Reshaping a nanobody against a bacterial Knr4/Smi1-like protein

A phenylalanine on one of its helices marked the binding site of the target, a bacterial Knr4/Smi1-like domain-containing protein. All structures and binding effects described here were computed, and none has been tested experimentally.

Target sequence: MDLLSLGEIQRLLLKQYEAFNREIAELNMKNSSLSDDDLVAALNIQLPESFKELILLYDFGELNIGGVFFGQKGDYVEFLKSSNEPGVDPAWWGQGSRPQDRLMIAGTDGYVILLNIADGSIAAYLRTEDYTANKRIADDFERLVRGAGTIYFARKTSEDKRALGEEIARKCGTDVRVKFWEELAQGIT

Starting nanobody: QVQLQESGGGLVQAGGSLRLSCTVSGRTSSYAAMGWFRQAAGKGREFVAAMFWSTGRTYHTDSVKGRFTISKDSAKNTMYLQMNSLKPEDTAVYYCAHFEVYINNGKTVTEQNWGQGTQVTVSS

Here is the predicted structure of the unmutated complex.
Amino acid sequence: MDLLSLGEIQRLLLKQYEAFNREIAELNMKNSSLSDDDLVAALNIQLPESFKELILLYDFGELNIGGVFFGQKGDYVEFLKSSNEPGVDPAWWGQGSRPQDRLMIAGTDGYVILLNIADGSIAAYLRTEDYTANKRIADDFERLVRGAGTIYFARKTSEDKRALGEEIARKCGTDVRVKFWEELAQGIT
Amino acid sequence: QVQLQESGGGLVQAGGSLRLSCTVSGRTSSYAAMGWFRQAAGKGREFVAAMFWSTGRTYHTDSVKGRFTISKDSAKNTMYLQMNSLKPEDTAVYYCAHFEVYINNGKTVTEQNWGQGTQVTVSS
């Protein structure tokens, strides 16, 4: 099974929620109204192009899909700020300053999901661990979102949810021994 | 087929409270969207509250914010609507809804399932 495209995921989310309320449907993976200047003013961080391109196209704020959440309240830039700024409590990095090469961009019930600022790759670590235990789960942010969306819409009819997670892990570029996608597909994380 | 059974409706005085329940049976997934709608006499069915089943994330229409709370018990496959500070204008038949979009054999499937409704009457 190929990963669903971002456009397919957006359409399916709209279809799922349009019967409830248009405003609720429009809150799910809506188009971004940000400019480059808005992003620089808000974050003051040089972001990888693979990540920046997507957050300028889509507002991922309040999206929760496939067990992955991109914030609870407000737009995605607010989530990025509130999760990564000095003085955040509790800080995902523990004591001291946030590591300069990492940014929290998403999570699950059991995992913190980090962007590698240098190359745009995505890693995760268990909330019970130190952030240095993080392992690669995706080649870039696009694959993270597409992997989560594919689980969200394909999991119900999957006869073997672990095999679904393994296939998604391969298509996302996940490290061989990392079980993140298998756990997500099985509903463990 | 998903089946929904509402309960907990009844007659209550203004300012009172009720708790509605919706039990889900049949084939479903943890990623379904669920919610409550209501229909007053002579009006269309209107949205009240919704939740993502897997995460418990919730939405409420403005007229019920602060008074109504949607919640779940995943072990019992049951969704609740706690209704406090009830007003006569809350009088309606309340419907549980279960909506799901998924892919089966490469095709998009849309399922919309409704309960039979439970009457809530708020006297002044």

Residues are numbered sequentially along each chain, without an antibody scheme. In the starting model, binder Ala33, Phe37, Phe47, Ala50 and Phe99 surrounded that phenylalanine, target Phe20, while CDR3 reached target Phe153, Lys156 and Thr157. Each candidate was built on the baseline, the best design up to that point, and compared with it.

1. Editing the binder by Y102R/T110L was predicted to make it bind far less strongly. CDR3 Tyr102 had rested against target Lys156 and Thr157, while Thr110 only grazed target Lys15. The candidate could not be placed reliably, so its contacts are unknown, though an arginine beside Lys156 might be repelled.

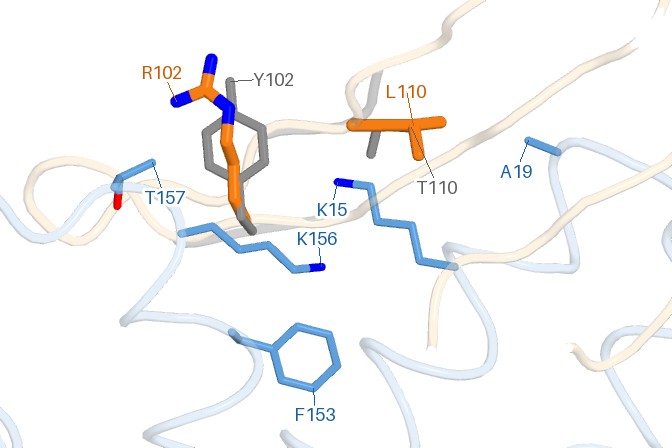
Y102R/T110L near target Lys15, Lys156 and Thr157, with old side chains gray, new ones orange and target residues blue. Only one of the repeated predictions is pictured each time, with dashes for its possible hydrogen bonds; the text counts only contacts that most of the models share.

2. After G35V/F52W/R57Y/Q112V, the computed affinity was lower. Binder Val35 reached target Phe20, and Trp52 extended CDR2's packing from target Tyr17 to Phe20 and Ile24. However, Tyr57 could not keep the arginine's salt bridge to target Glu62, and Val112 made no lasting contact. The added packing may not have repaid the lost charge pair.

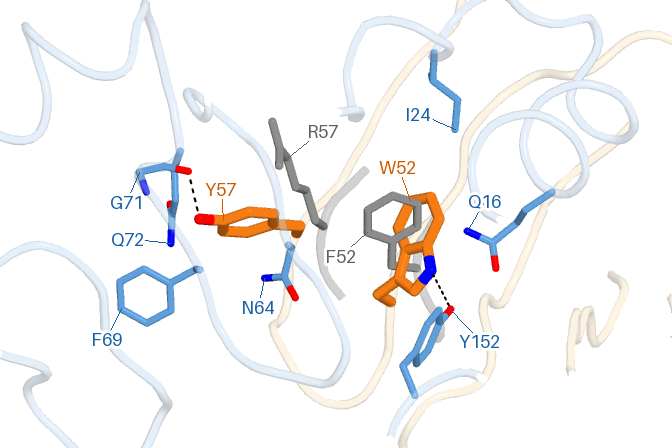
F52W/R57Y with target Ile24, Asn64 and Tyr152.

3. In the Y59L/Y102R/N104D/T110S variant, predicted recognition of the target was far poorer than in the baseline. Binder Tyr59 had leaned on target Ile24, and Asn104 on target Thr157, but no dependable arrangement emerged for their replacements. Sharing Y102R with the first candidate made that replacement a suspect, without isolating it.

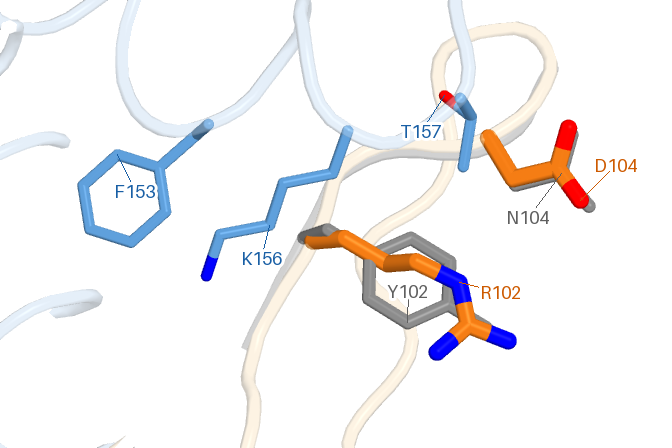
Y102R/N104D beside target Phe153, Lys156 and Thr157.

4. Following R57K/F99D/E100Y/Y102F, the binder was expected to bind far less tightly. Its placement was again uncertain. F99D put a charge where a ring had covered target Ala19 and Phe20, and E100Y removed an acid paired with target Lys156. Either could have cost more than the two conservative replacements.

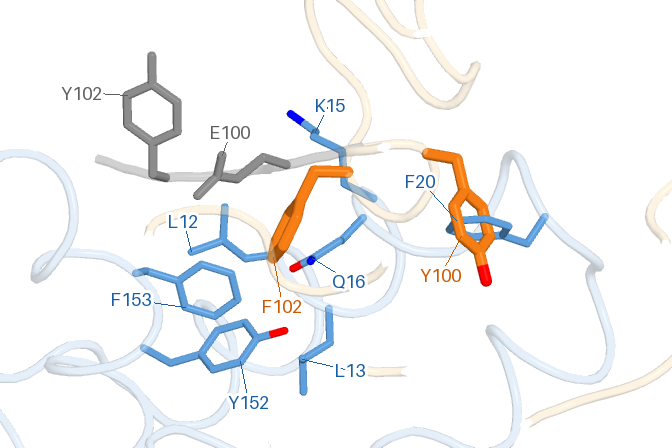
E100Y/Y102F laid onto the earlier design's pose, with target Lys15, Gln16 and Phe153.

5. The A50I mutant was predicted to bind about as avidly as the baseline. The larger CDR2 side chain kept target Phe20 and added Ile24, while binder Ala33 lost touch with target Tyr17. The exchange seemed roughly even, and Ala50 stayed.

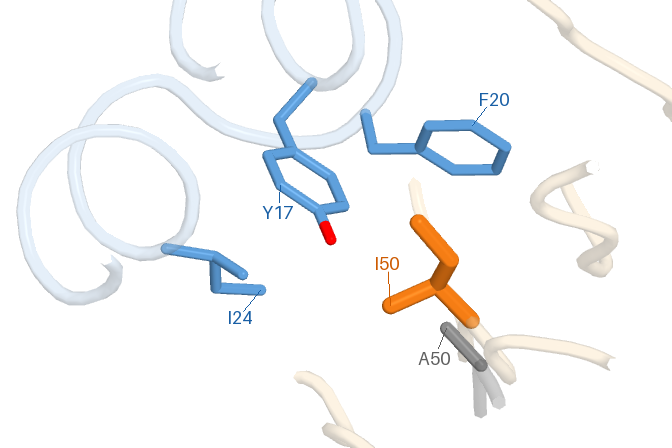
A50I among target Tyr17, Phe20 and Ile24.

6. With S29P/Y31A/Y59L/F99L, the modeled binder held the target less strongly. CDR1 Ala31 kept packing on target Tyr152 but lacked the tyrosine's hydrogen bonds to target Gln16, Gly66 and Tyr152. Binder Leu99 left target Ala19 and Phe20 for Gln16. Leu59 still met target Ile24 and Pro29 made no sustained contact, so positions 31 and 99 were the likelier causes.

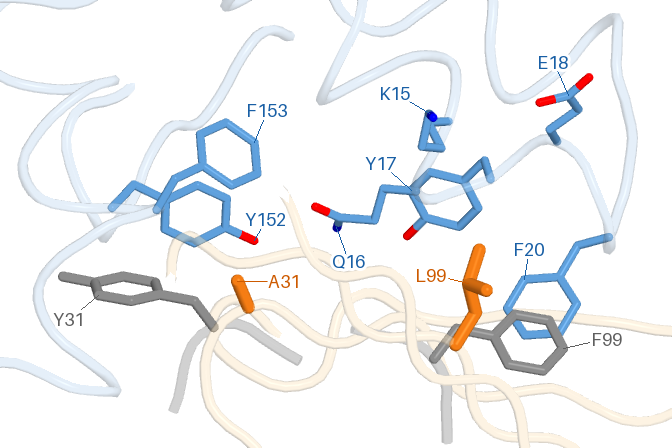
Y31A/F99L with target Gln16, Phe20 and Tyr152.

7. After N104D, the predicted affinity was higher, and this candidate became the baseline. The CDR3 aspartate packed on target Thr157 just as the asparagine had, so local contacts did not explain the gain. Elsewhere, binder Phe47 reached target Glu23, Phe52 met target Glu26, and Arg57 formed a salt bridge with Glu26, while Tyr31 lost backbone hydrogen bonds. The third candidate's loss therefore probably involved its other replacements.

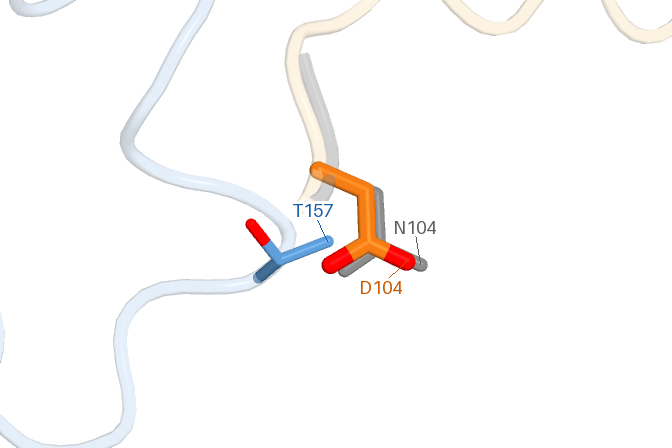
N104D beside target Thr157.

8. In the S30N/Y31T/A33T/I103V variant, computed recognition improved, and all four replacements were carried forward. Binder Asn30 stayed clear of the target, Thr31 retained only target Lys156, and Thr33 remained on target Phe20. Val103 kept the main-chain hydrogen bond to target Phe153 and packed on target Leu4. Binder Thr61 and Thr108 gained hydrogen bonds to target Glu23 and Arg11, respectively. No single replacement could be credited.

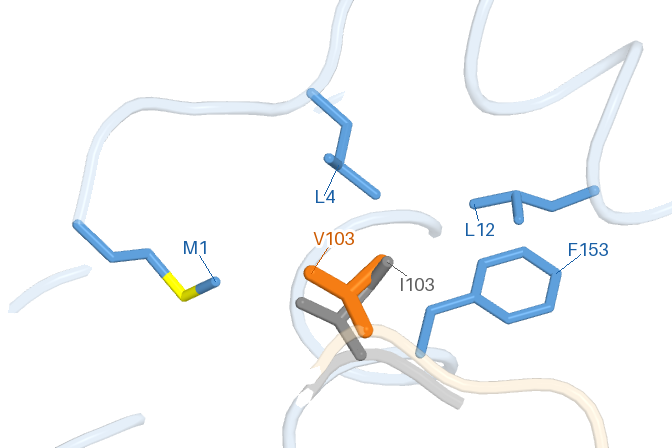
I103V with target Leu4, Leu12 and Phe153.

9. Following Y59P, the binder was expected to bind less tightly. The CDR2 proline still touched target Ile24 but could not supply the tyrosine's hydrogen bond to target Glu26. Binder Phe52 and Arg57 also left Glu26, the latter returning to target Glu62. In this setting, the tyrosine apparently helped hold CDR2 against Glu26.

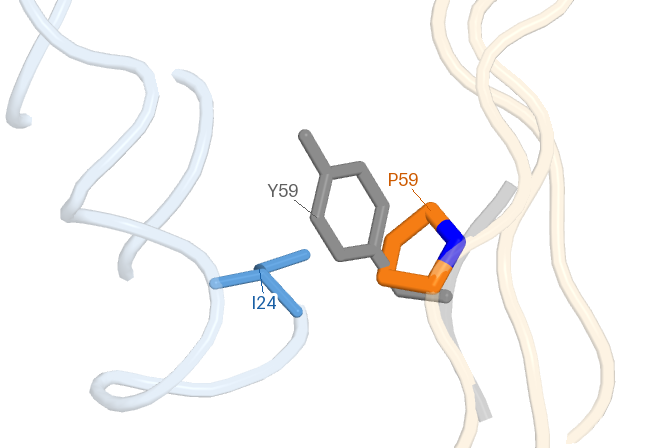
Y59P near target Ile24, with the old binder laid onto the new pose.

10. The F52G/F99D/E100N/Y102F mutant was predicted to bind far less avidly. Binder Gly52 gave up packing on target Ile24, Glu26 and Leu27, and Asp99 set a charge against the nonpolar ring of target Phe20. Both were plausible costs, whereas Asn100 and Phe102 largely preserved the contacts around target Lys156.

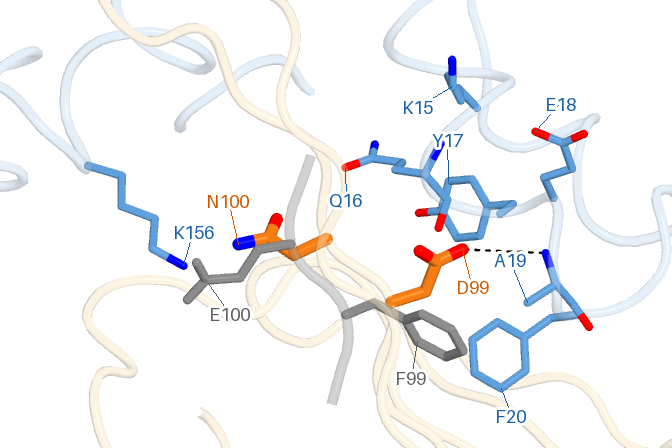
F99D/E100N with target Ala19, Phe20 and Lys156.

11. Edited by N30D/T110E, the binder was expected to bind about as strongly as before, and the baseline stood. Binder Asp30 formed a salt bridge with target Arg155 and a backbone hydrogen bond to Tyr152, while Glu110 paired with target Lys15. Both acids suited their basic neighbors, but binder Phe52 lost target Glu26 and Leu27, perhaps canceling the benefit.

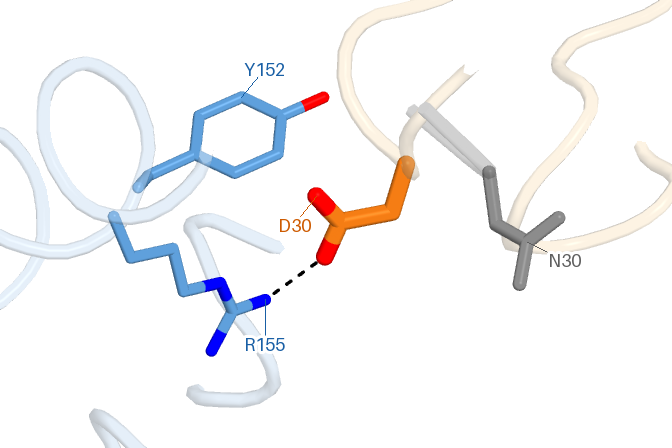
N30D beside target Tyr152 and Arg155, with the old binder laid onto the new pose.

12. After T31W/G35Y/S54E/Y102W, the modeled affinity was far lower. Binder Trp31 covered target Gly66, Tyr152 and Arg155, Tyr35 packed on target Phe20, and Trp102 added target Phe153, while Glu54 found no partner. Meanwhile, binder Phe52 and Arg57 lost target Glu26. The extra bulk may have disturbed the fit, though the contacts hardly explained so large a drop.

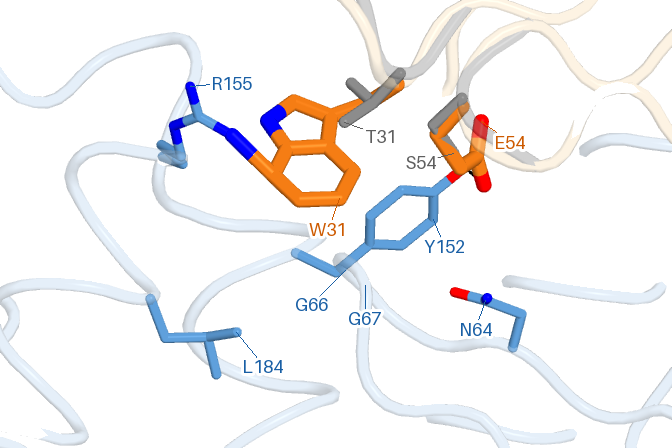
T31W/S54E with target Gly66, Tyr152 and Arg155, the old binder laid onto the new pose.

13. In the T31I/R57Y variant, predicted recognition was far poorer. Binder Ile31 lost target Lys156, and Tyr57 traded the salt bridge with target Glu26 for packing on Leu27. As in the second candidate, an aromatic ring seemed a poor substitute for a positive charge facing glutamate, although R57Y was never tested alone.

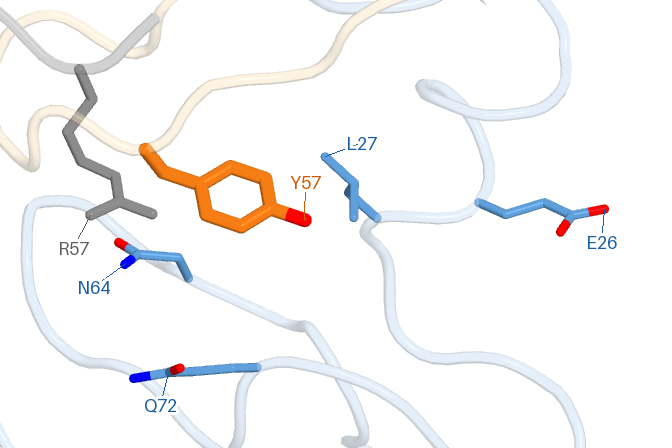
R57Y near target Glu26 and Leu27.

14. Following N30D/F52A/Y59P/T110E, the binder was expected to bind more tightly, making this the new baseline. Binder Asp30 and Glu110 again paired with target Arg155 and Lys15. Ala52 shed the ring's packing and made a backbone hydrogen bond to target Tyr17, Pro59 merely brushed target Ile24, and Thr31 and Thr33 hydrogen-bonded to target Gln16. Y59P had been unfavorable alone and the acid pair neutral, so a smaller residue 52 may have let these replacements work together.

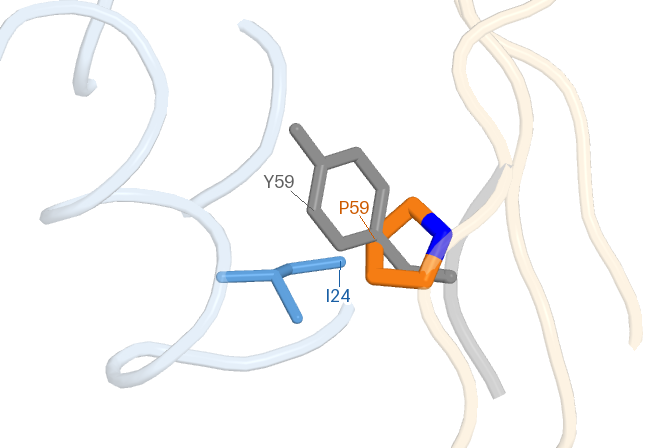
Y59P near target Ile24, with the old binder laid onto the new pose.

15. The R27Y/A52N mutant was predicted to bind more avidly, and both replacements were kept. CDR1 Tyr27 packed on target Lys156, where the arginine had made no persistent contact and risked repulsion. Binder Asn52 retained the backbone hydrogen bond to target Tyr17 and added a hydrogen bond to Tyr152. Either replacement could have contributed.

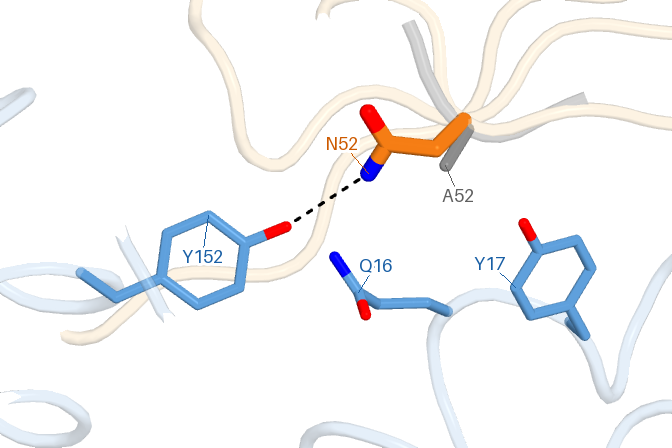
A52N with target Gln16, Tyr17 and Tyr152.

This last candidate was the best overall, with a confidently modeled interface and far stronger predicted binding than the start. It carried R27Y/S30D/Y31T/A33T/F52N/Y59P/I103V/N104D/T110E.

Final nanobody: QVQLQESGGGLVQAGGSLRLSCTVSGYTSDTATMGWFRQAAGKGREFVAAMNWSTGRTPHTDSVKGRFTISKDSAKNTMYLQMNSLKPEDTAVYYCAHFEVYVDNGKTVEEQNWGQGTQVTVSS

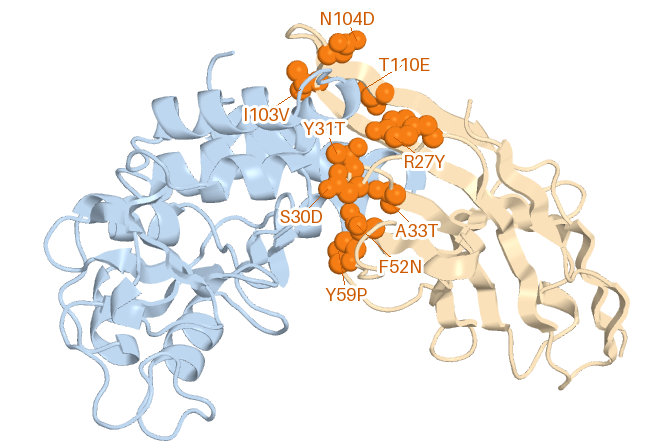
The final complex, with the target pale blue, the binder pale orange and side chains that differ from the start as orange spheres.

The predictions favored a largely nonpolar cradle for target Phe20, formed by binder Phe37, Phe47 and Phe99 with small residues at 33, 50 and 97. Around it they favored compact polar side chains at binder 31, 33 and 52, hydrogen-bonding to target Gln16, Tyr17 and Tyr152. In CDR3, binder Val103 paired its backbone with target Phe153, Tyr102 lay along target Lys156 and Thr157, and Asp104, the only replacement to improve predicted binding alone, met Thr157. Charges were complementary: acids at binder 30, 100 and 110 faced target Arg155, Lys156 and Lys15, and Arg57 faced target Glu62.

The predictions disfavored candidates with arginine at binder 102, tyrosine at 57, larger residues at 35 or a replaced Phe99, although each came with other changes. Proline at 59 was favored only in combination, and extra packing or salt bridges did not by themselves ensure stronger predicted binding.